# A minibinder against an Acaulospora morrowiae peptidylprolyl isomerase

The site on this peptidylprolyl isomerase from Acaulospora morrowiae is a patch of aromatic and aliphatic side chains bordered by loops with exposed polar groups. A binder has to cover the greasy surface while replacing the hydrogen bonds those groups make with water.

Target sequence: MVLKSKMIEFSKTVCIETIKPGDGKTYPKKGDTVKINYVGKFQDGRIFASTQAGYAFECKIGVGQVIKGWDEGVMKLSLGEQARLTIPPEDAYGSHGFGSVIGPDSTLIFDIELLGIS

Starting binder sequence: QEEREKEELVRELRELIRKLREKVKENPDLRRKFGKYNTMLSNAVQNYRQYSIEILREFIEILREFLNQ

Here is the predicted structure of the unmutated complex.
């Protein structure tokens, strides 16, 4: 038995939990620039990265400028949505990790607010 | 003192990120690796005060090694 209410595309391992709904109408498309606030943390709750107030992160989405879990997950958020993305290592930093900050085979949790699409 | 050193490390990190973007434009096969680096390194540049000097230097070394390939 599997909870498929959050099932998203072919990535069965990325889990999206809505914290606060967005407008339910405006979604990023591949190549759009998204403006995001986020907190990235490990499963034990330690924060490894975050935006600061007034300094949102911007990137083109769906084109490999960010980890795969973001490319797939952020396009499913509507404008203004706050969501928690739980991203398995296969869609994040895999067996290599990233320096000493992210160890091998790390599942990452991102609390994301989608602030803008342009 | 410490903040000044961090500012110097961040200046170097920005330059290396610029070079990484140029390398990825010339070699599309590197795009997925760019995404992994870009997420962490862009945050480090924006929020460098929350990282230690040792971590910032580590990020610089990781990027230099990638650029030398």
């Amino acid at each position: 038995m599997v909870l498929k209410s959050k099932m998203i595309e072919f990535s069965k391992t990325v889990c999206i939990e809505t914290i606060k709904p967005g407008d339910g109408k405006t979604y990023p498309k591949k190549g759009d620039t998204v403006k995001i606030n986020y907190v990235g943390k490990f499963q034990d709750g330690r924060i490894f990265a975050s935006t600061q107030a007034g300094y949102a992160f911007e990137c083109k989405i769906g084109v490999g400028q960010v980890i795969k879990g973001w490319d797939e997950g952020v396009m499913k958020l509507s404008l203004g949505e706050q969501a928690r993305l739980t991203i398995p290592p296969e869609d994040a930093y895999g067996s290599h990790g990233f320096g000493s900050v992210i160890g091998p085979d790390s599942t990452l949790i991102f609390d994301i607010e989608l602030l803008g699409i342009s | 003192q410490e903040e000044r050193e961090k500012e110097e490390l961040v200046r170097e990190l920005r330059e290396l990120i610029r070079k990484l973007r140029e390398k990825v434009k010339e070699n599309p096969d590197l795009r997925r690796k760019f995404g992994k680096y870009n997420t962490m390194l862009s945050n480090a540049v924006q929020n460098y005060r929350q990282y230690s000097i040792e971590i910032l230097r580590e990020f610089i070394e990781i990027l230099r090694e990638f650029l030398n390939q």

The 69-residue binder meets the site mainly through helix 2, with support from helix 3. All structures and binding outcomes here are computed, and none are measured. Each variant is made from the baseline, the best design at that point. Residues belong to the binder unless marked as the target's.

## Aspartate in place of Glu58

One would expect the Asp58 variant to bind more weakly than the starting design, which stays the baseline. On helix 3, Glu58 touches target Gly99 and hydrogen-bonds to the backbone and side chain of target Ser100. Aspartate may be too short to reach, but the variant's pose is too uncertain to tell.

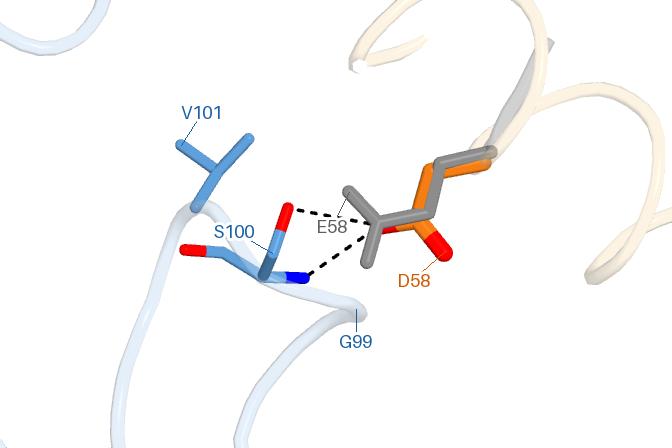
Aspartate in place of Glu58 near target Gly99, Ser100 and Val101, with the old side chain gray, the new one orange and target residues blue. Dashes in these pictures mark polar contacts in a single prediction; a bond that most other predictions lack is treated as absent in the text.

## Glutamate in place of Arg31

For the Glu31 variant, predicted affinity rises, making it the baseline. This helix 2 position trades contact with target Val63 and Gly64 for a hydrogen bond to target Gln65, whose amide plausibly suits a carboxylate. Lys36 also gains contact with target Ile67, and Thr39 with target Tyr38 and Phe57.

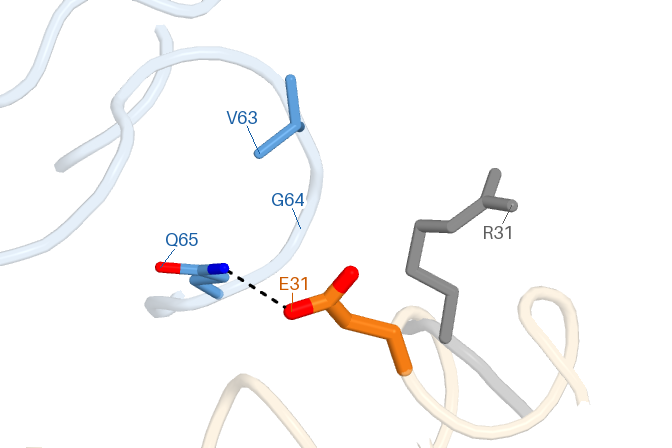
Glutamate in place of Arg31, with target Val63, Gly64 and Gln65.

## Asparagine in place of Ser42

With Asn42, the binder is predicted to bind as before, and the baseline keeps serine. Both small polar side chains rest against target Phe57 from helix 2.

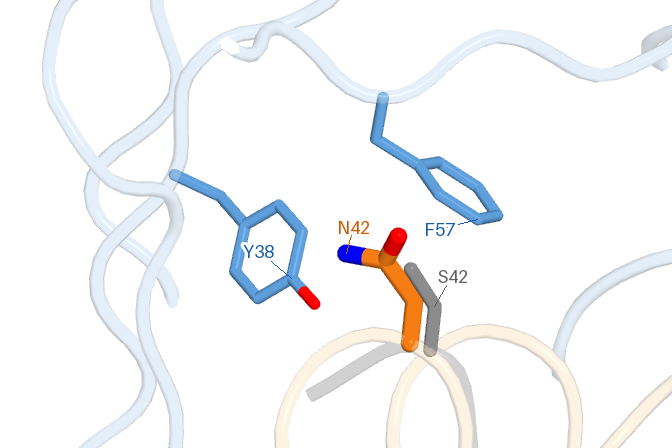
Asparagine in place of Ser42, with target Tyr38 and Phe57.

## Tryptophan in place of Tyr37

One would expect the Trp37 variant to bind more weakly, so it is dropped. Tyrosine on helix 2 touches target Tyr93 and Phe98, while tryptophan keeps only the latter. Lys36 stops leaning on target Tyr93, and Tyr51 loses its hydrogen bond to the target Phe48 backbone, suggesting that the larger ring shifts the binder.

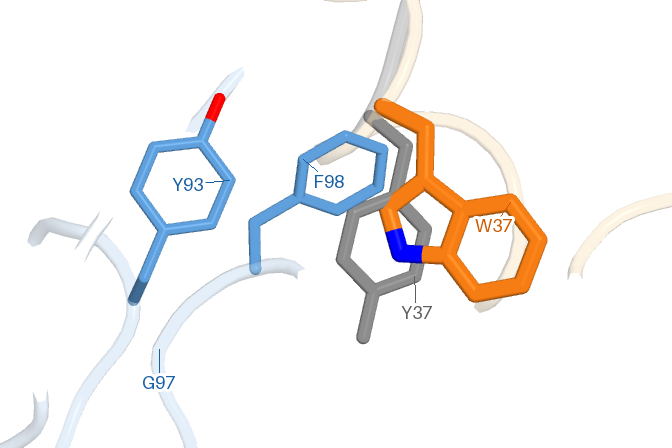
Tryptophan in place of Tyr37, with target Tyr93, Gly97 and Phe98.

## Valine in place of Ser42

For the Val42 variant, computed affinity falls, and serine stays. Valine still meets target Phe57, so the contacts do not explain the loss. Its branching near the backbone may fit this helical position poorly.

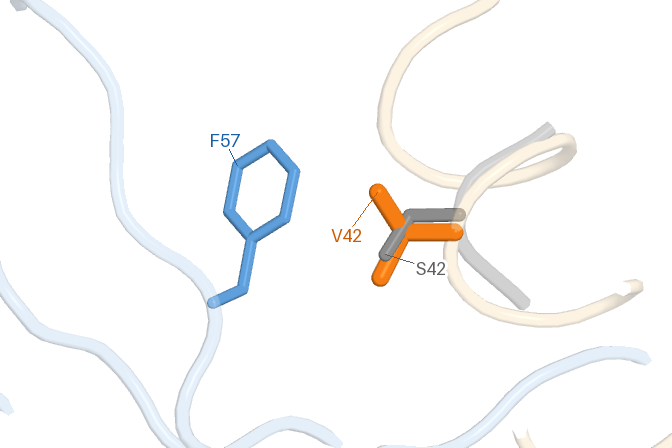
Valine in place of Ser42, with target Phe57.

## Isoleucine in place of Thr39

With Ile39, the binder is predicted to bind more readily and becomes the baseline. Threonine on helix 2 touches target Phe57 and Trp70 and hydrogen-bonds to target Tyr93 and, through its backbone, target Tyr38. Isoleucine gives up those bonds and nestles among target Tyr38, Phe57, Val66 and Trp70. Filling this hydrophobic pocket apparently outweighs the loss, even though Gln46 and Tyr51 also shed hydrogen bonds.

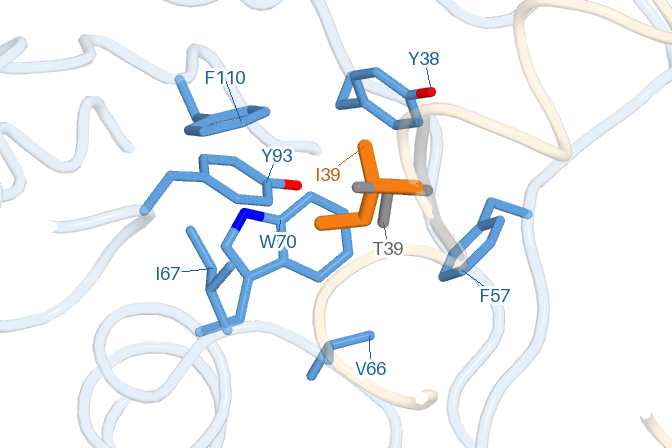
Isoleucine in place of Thr39, with target Tyr38, Phe57, Val66, Trp70 and Tyr93.

## Arginine in place of Gln46

One would expect the Arg46 variant to bind about as tightly as the baseline, which stands. This helix 2 position swaps a backbone hydrogen bond with target Gln52 for contact with target Tyr55, while Asn43 loses its bond to the target Phe48 backbone. The gain and losses may cancel.

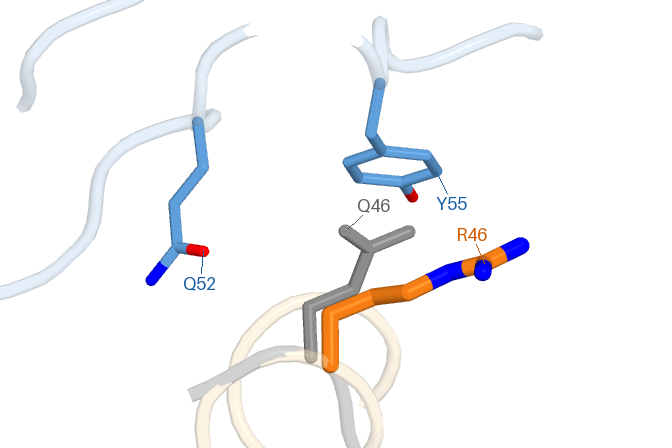
Arginine in place of Gln46, with target Gln52 and Tyr55.

## Glutamate in place of Asp29

For the Glu29 variant, predicted affinity stays level, and the mutation is not kept. Neither acidic residue makes lasting contact with the target from this part of helix 2. Hydrogen bonding changes at Asn43 and Gln46 with no evident net effect.

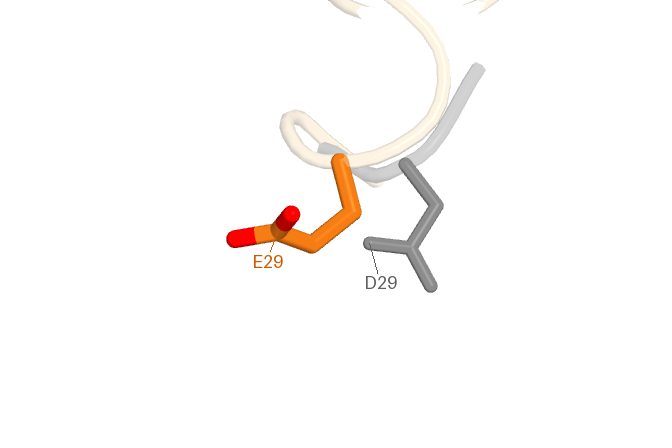
Glutamate in place of Asp29, with no target residue close enough to draw.

## Valine in place of Lys36

With Val36, the binder is expected to bind as before, so lysine remains. Valine no longer leans on target Tyr93 but preserves the hydrogen bond to it from the helix 2 backbone, along with contact with target Ile67. Lysine's charge therefore seems dispensable.

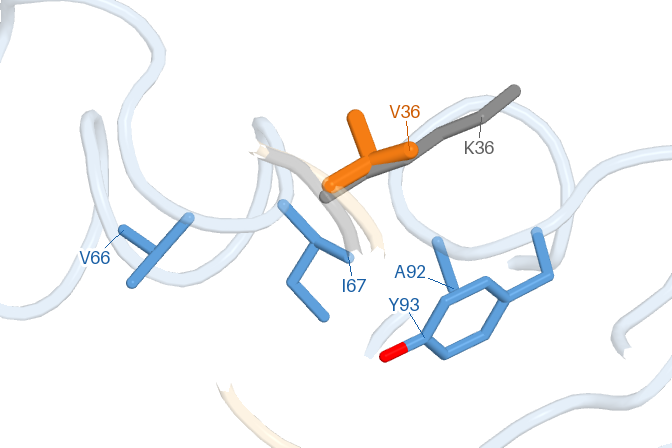
Valine in place of Lys36, with target Ile67, Ala92 and Tyr93.

## Alanine in place of Ile39, asparagine in place of Gln46, serine in place of Asn47

One would expect this variant to bind more weakly, and it is set aside. Ala39 regains a backbone hydrogen bond to target Tyr38 but loses isoleucine's nonpolar contact with that ring and target Val66. Asn46 shifts to target Tyr55, and Ser47 keeps the bond to the target Ser50 backbone, but both let go of target Gln52. An underfilled pocket is a plausible cause, though no mutation is isolated.

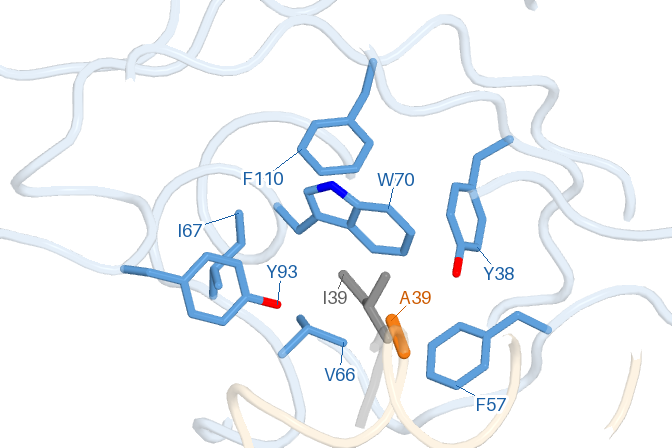
Alanine in place of Ile39, with target Tyr38, Phe57, Val66 and Trp70.

## Leucine in place of Gly35, leucine in place of Lys36, valine in place of Met40

For this variant, predicted affinity falls sharply, leaving the baseline unchanged. Met40 spans target Phe48, Phe98, Val101 and Ile102, whereas the shorter valine reaches only target Phe98. Leu36 loses target Ile67. Leu35 adds bulk against target Gln65, where glycine only grazes the loop, and Glu31 loses its hydrogen bond there. Both crowding and lost hydrophobic contact could contribute.

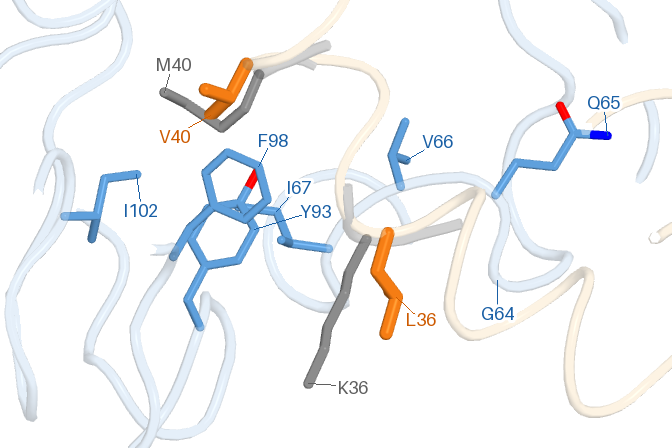
Leucine in place of Lys36 and valine in place of Met40, with target Ile67, Tyr93, Phe98 and Ile102.

## Methionine in place of Tyr37, leucine in place of Met40, serine in place of Asn43

With these helix 2 mutations, the binder is predicted to bind more readily, and all three enter the baseline. Met37 retains only target Phe98, while Leu40 gains target Tyr93 and releases target Val101. Ser43 preserves contact with target Ala49 and the bond to the target Ser50 backbone. Ile39 trades target Phe57 for target Ile67 and gains a backbone bond to target Tyr38, while Asn38 picks up target Phe57. The helix may sit more snugly, but the credit belongs to the set.

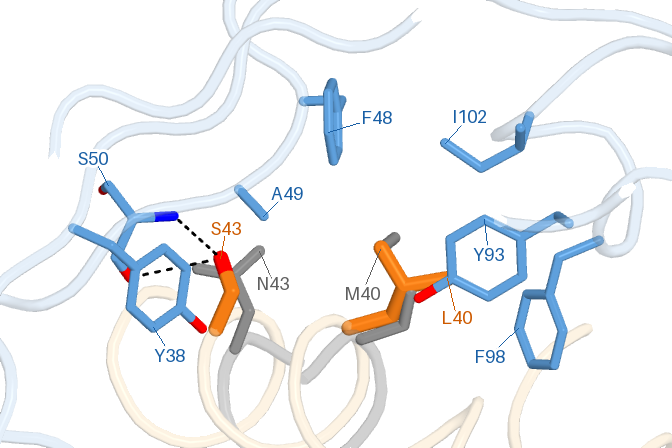
Leucine in place of Met40 and serine in place of Asn43, with target Phe48, Ala49, Ser50, Tyr93 and Phe98.

## Phenylalanine in place of Ile39, leucine in place of Ser43, threonine in place of Gln46

One would expect this variant to bind far more weakly, and it is discarded. Phe39 occupies the pocket but loses target Tyr38. Leu43 cannot make serine's hydrogen bond to target Ser50, and Thr46 only skims the loop that glutamine bonds to. Asn38 and Leu40 also lose contacts, so the added bulk may displace the helix.

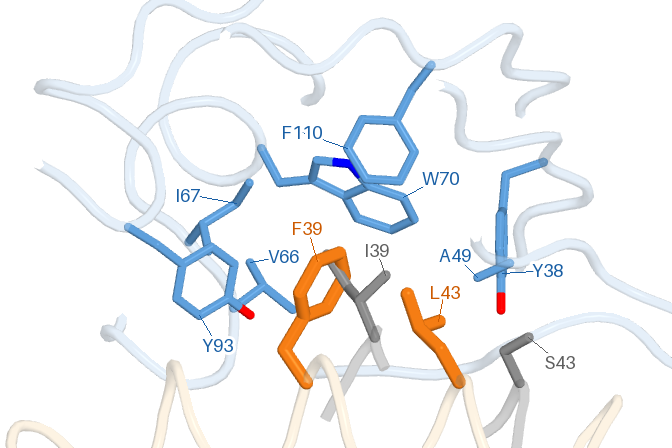
Phenylalanine in place of Ile39 and leucine in place of Ser43, with target Tyr38, Ala49, Trp70 and Phe110.

## Arginine in place of Asn38

For the Arg38 variant, modelled affinity stays level, and asparagine is retained. From helix 2, both residues touch target Phe57 and donate a hydrogen bond to the target Gln65 backbone. Arginine also lies against that glutamine, a gain perhaps offset by Glu31 losing its bond there.

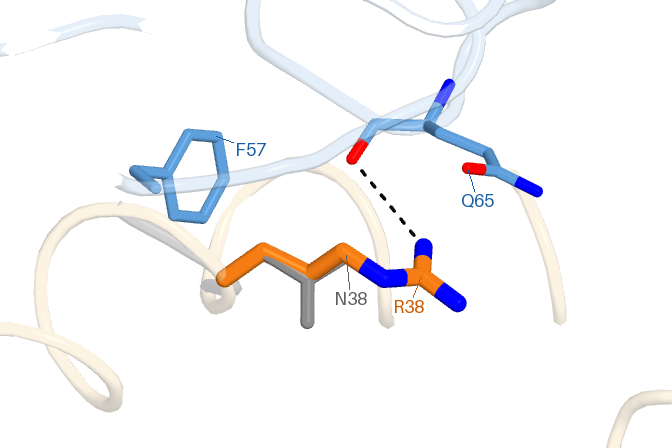
Arginine in place of Asn38, with target Phe57 and Gln65.

## Aspartate in place of Arg21, arginine in place of Asn38, phenylalanine in place of Leu40

With these mutations, the binder is predicted to bind much less readily, and none is kept. The contacts offer no clear reason: Phe40 retains leucine's partners and adds target Val101, and position 21 on helix 1 has no steady partner on the target. Since Arg38 alone is neutral, ring bulk at 40 or charge reversal at 21 may be responsible.

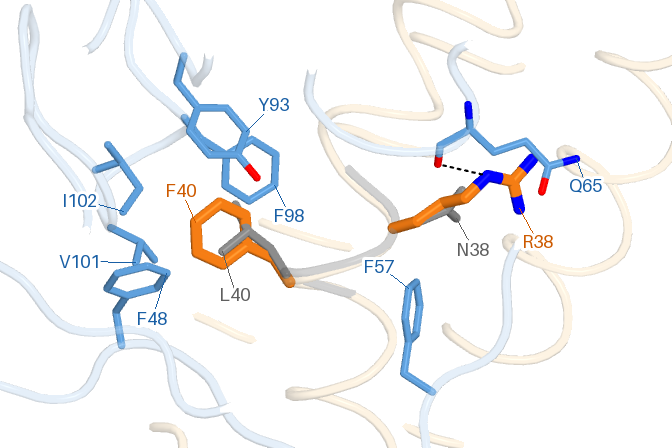
Phenylalanine in place of Leu40 and arginine in place of Asn38, with target Phe48, Phe57, Gln65, Tyr93 and Phe98.

## Leucine in place of Met37, leucine in place of Ser42, serine in place of Asn47

One would expect this variant to bind far more weakly, so the baseline holds. Leu37 still meets target Phe98, and Leu42 target Phe57. The shorter Ser47 loses target Gln52, and Gln46 loses hydrogen bonds to target Gln52 and Tyr55. A loosened polar rim could explain the drop, though the mutations' effects cannot be separated.

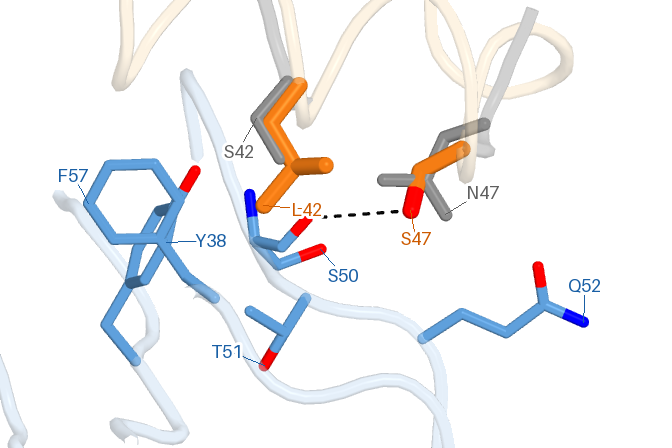
Serine in place of Asn47 and leucine in place of Ser42, with target Ser50, Gln52 and Phe57.

## The resulting design and what the target favors

Best design overall: QEEREKEELVRELRELIRKLREKVKENPDLERKFGKMNILLSSAVQNYRQYSIEILREFIEILREFLNQ

This design carries Glu31, Met37, Ile39, Leu40 and Ser43. It is predicted to bind far better than the starting design, with a confidently modelled interface.

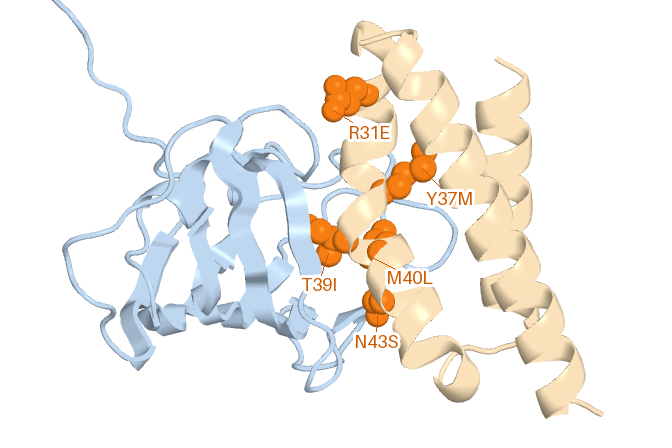
The whole final complex, with the target pale blue, the binder pale orange and side chains that differ from the start as orange spheres.

The predictions favor medium-sized aliphatic side chains at the center of helix 2: Ile39 in the pocket around target Val66, Trp70 and Phe110, and Leu40 among target Phe48, Tyr93 and Phe98. Met37, Ile55, Phe59 and Ile62 extend the nonpolar cover over target Phe98 and Val101.

At the rim, they favor polar side chains that reach the target's loops: Glu31 and Asn38 for target Gln65, Ser43 for target Ser50, Gln46 and Asn47 for target Gln52, and, more tentatively, Glu58 for target Ser100. Position 42 suits a small polar residue, while 36, 38 and 46 tolerate some change.

They disfavor tryptophan at 37, valine at 42 and aspartate at 58. On the weaker evidence of combined mutations, they also argue against aromatic or undersized residues at 39 and 40, leucine at 35, 42 or 43, and shortening Asn47.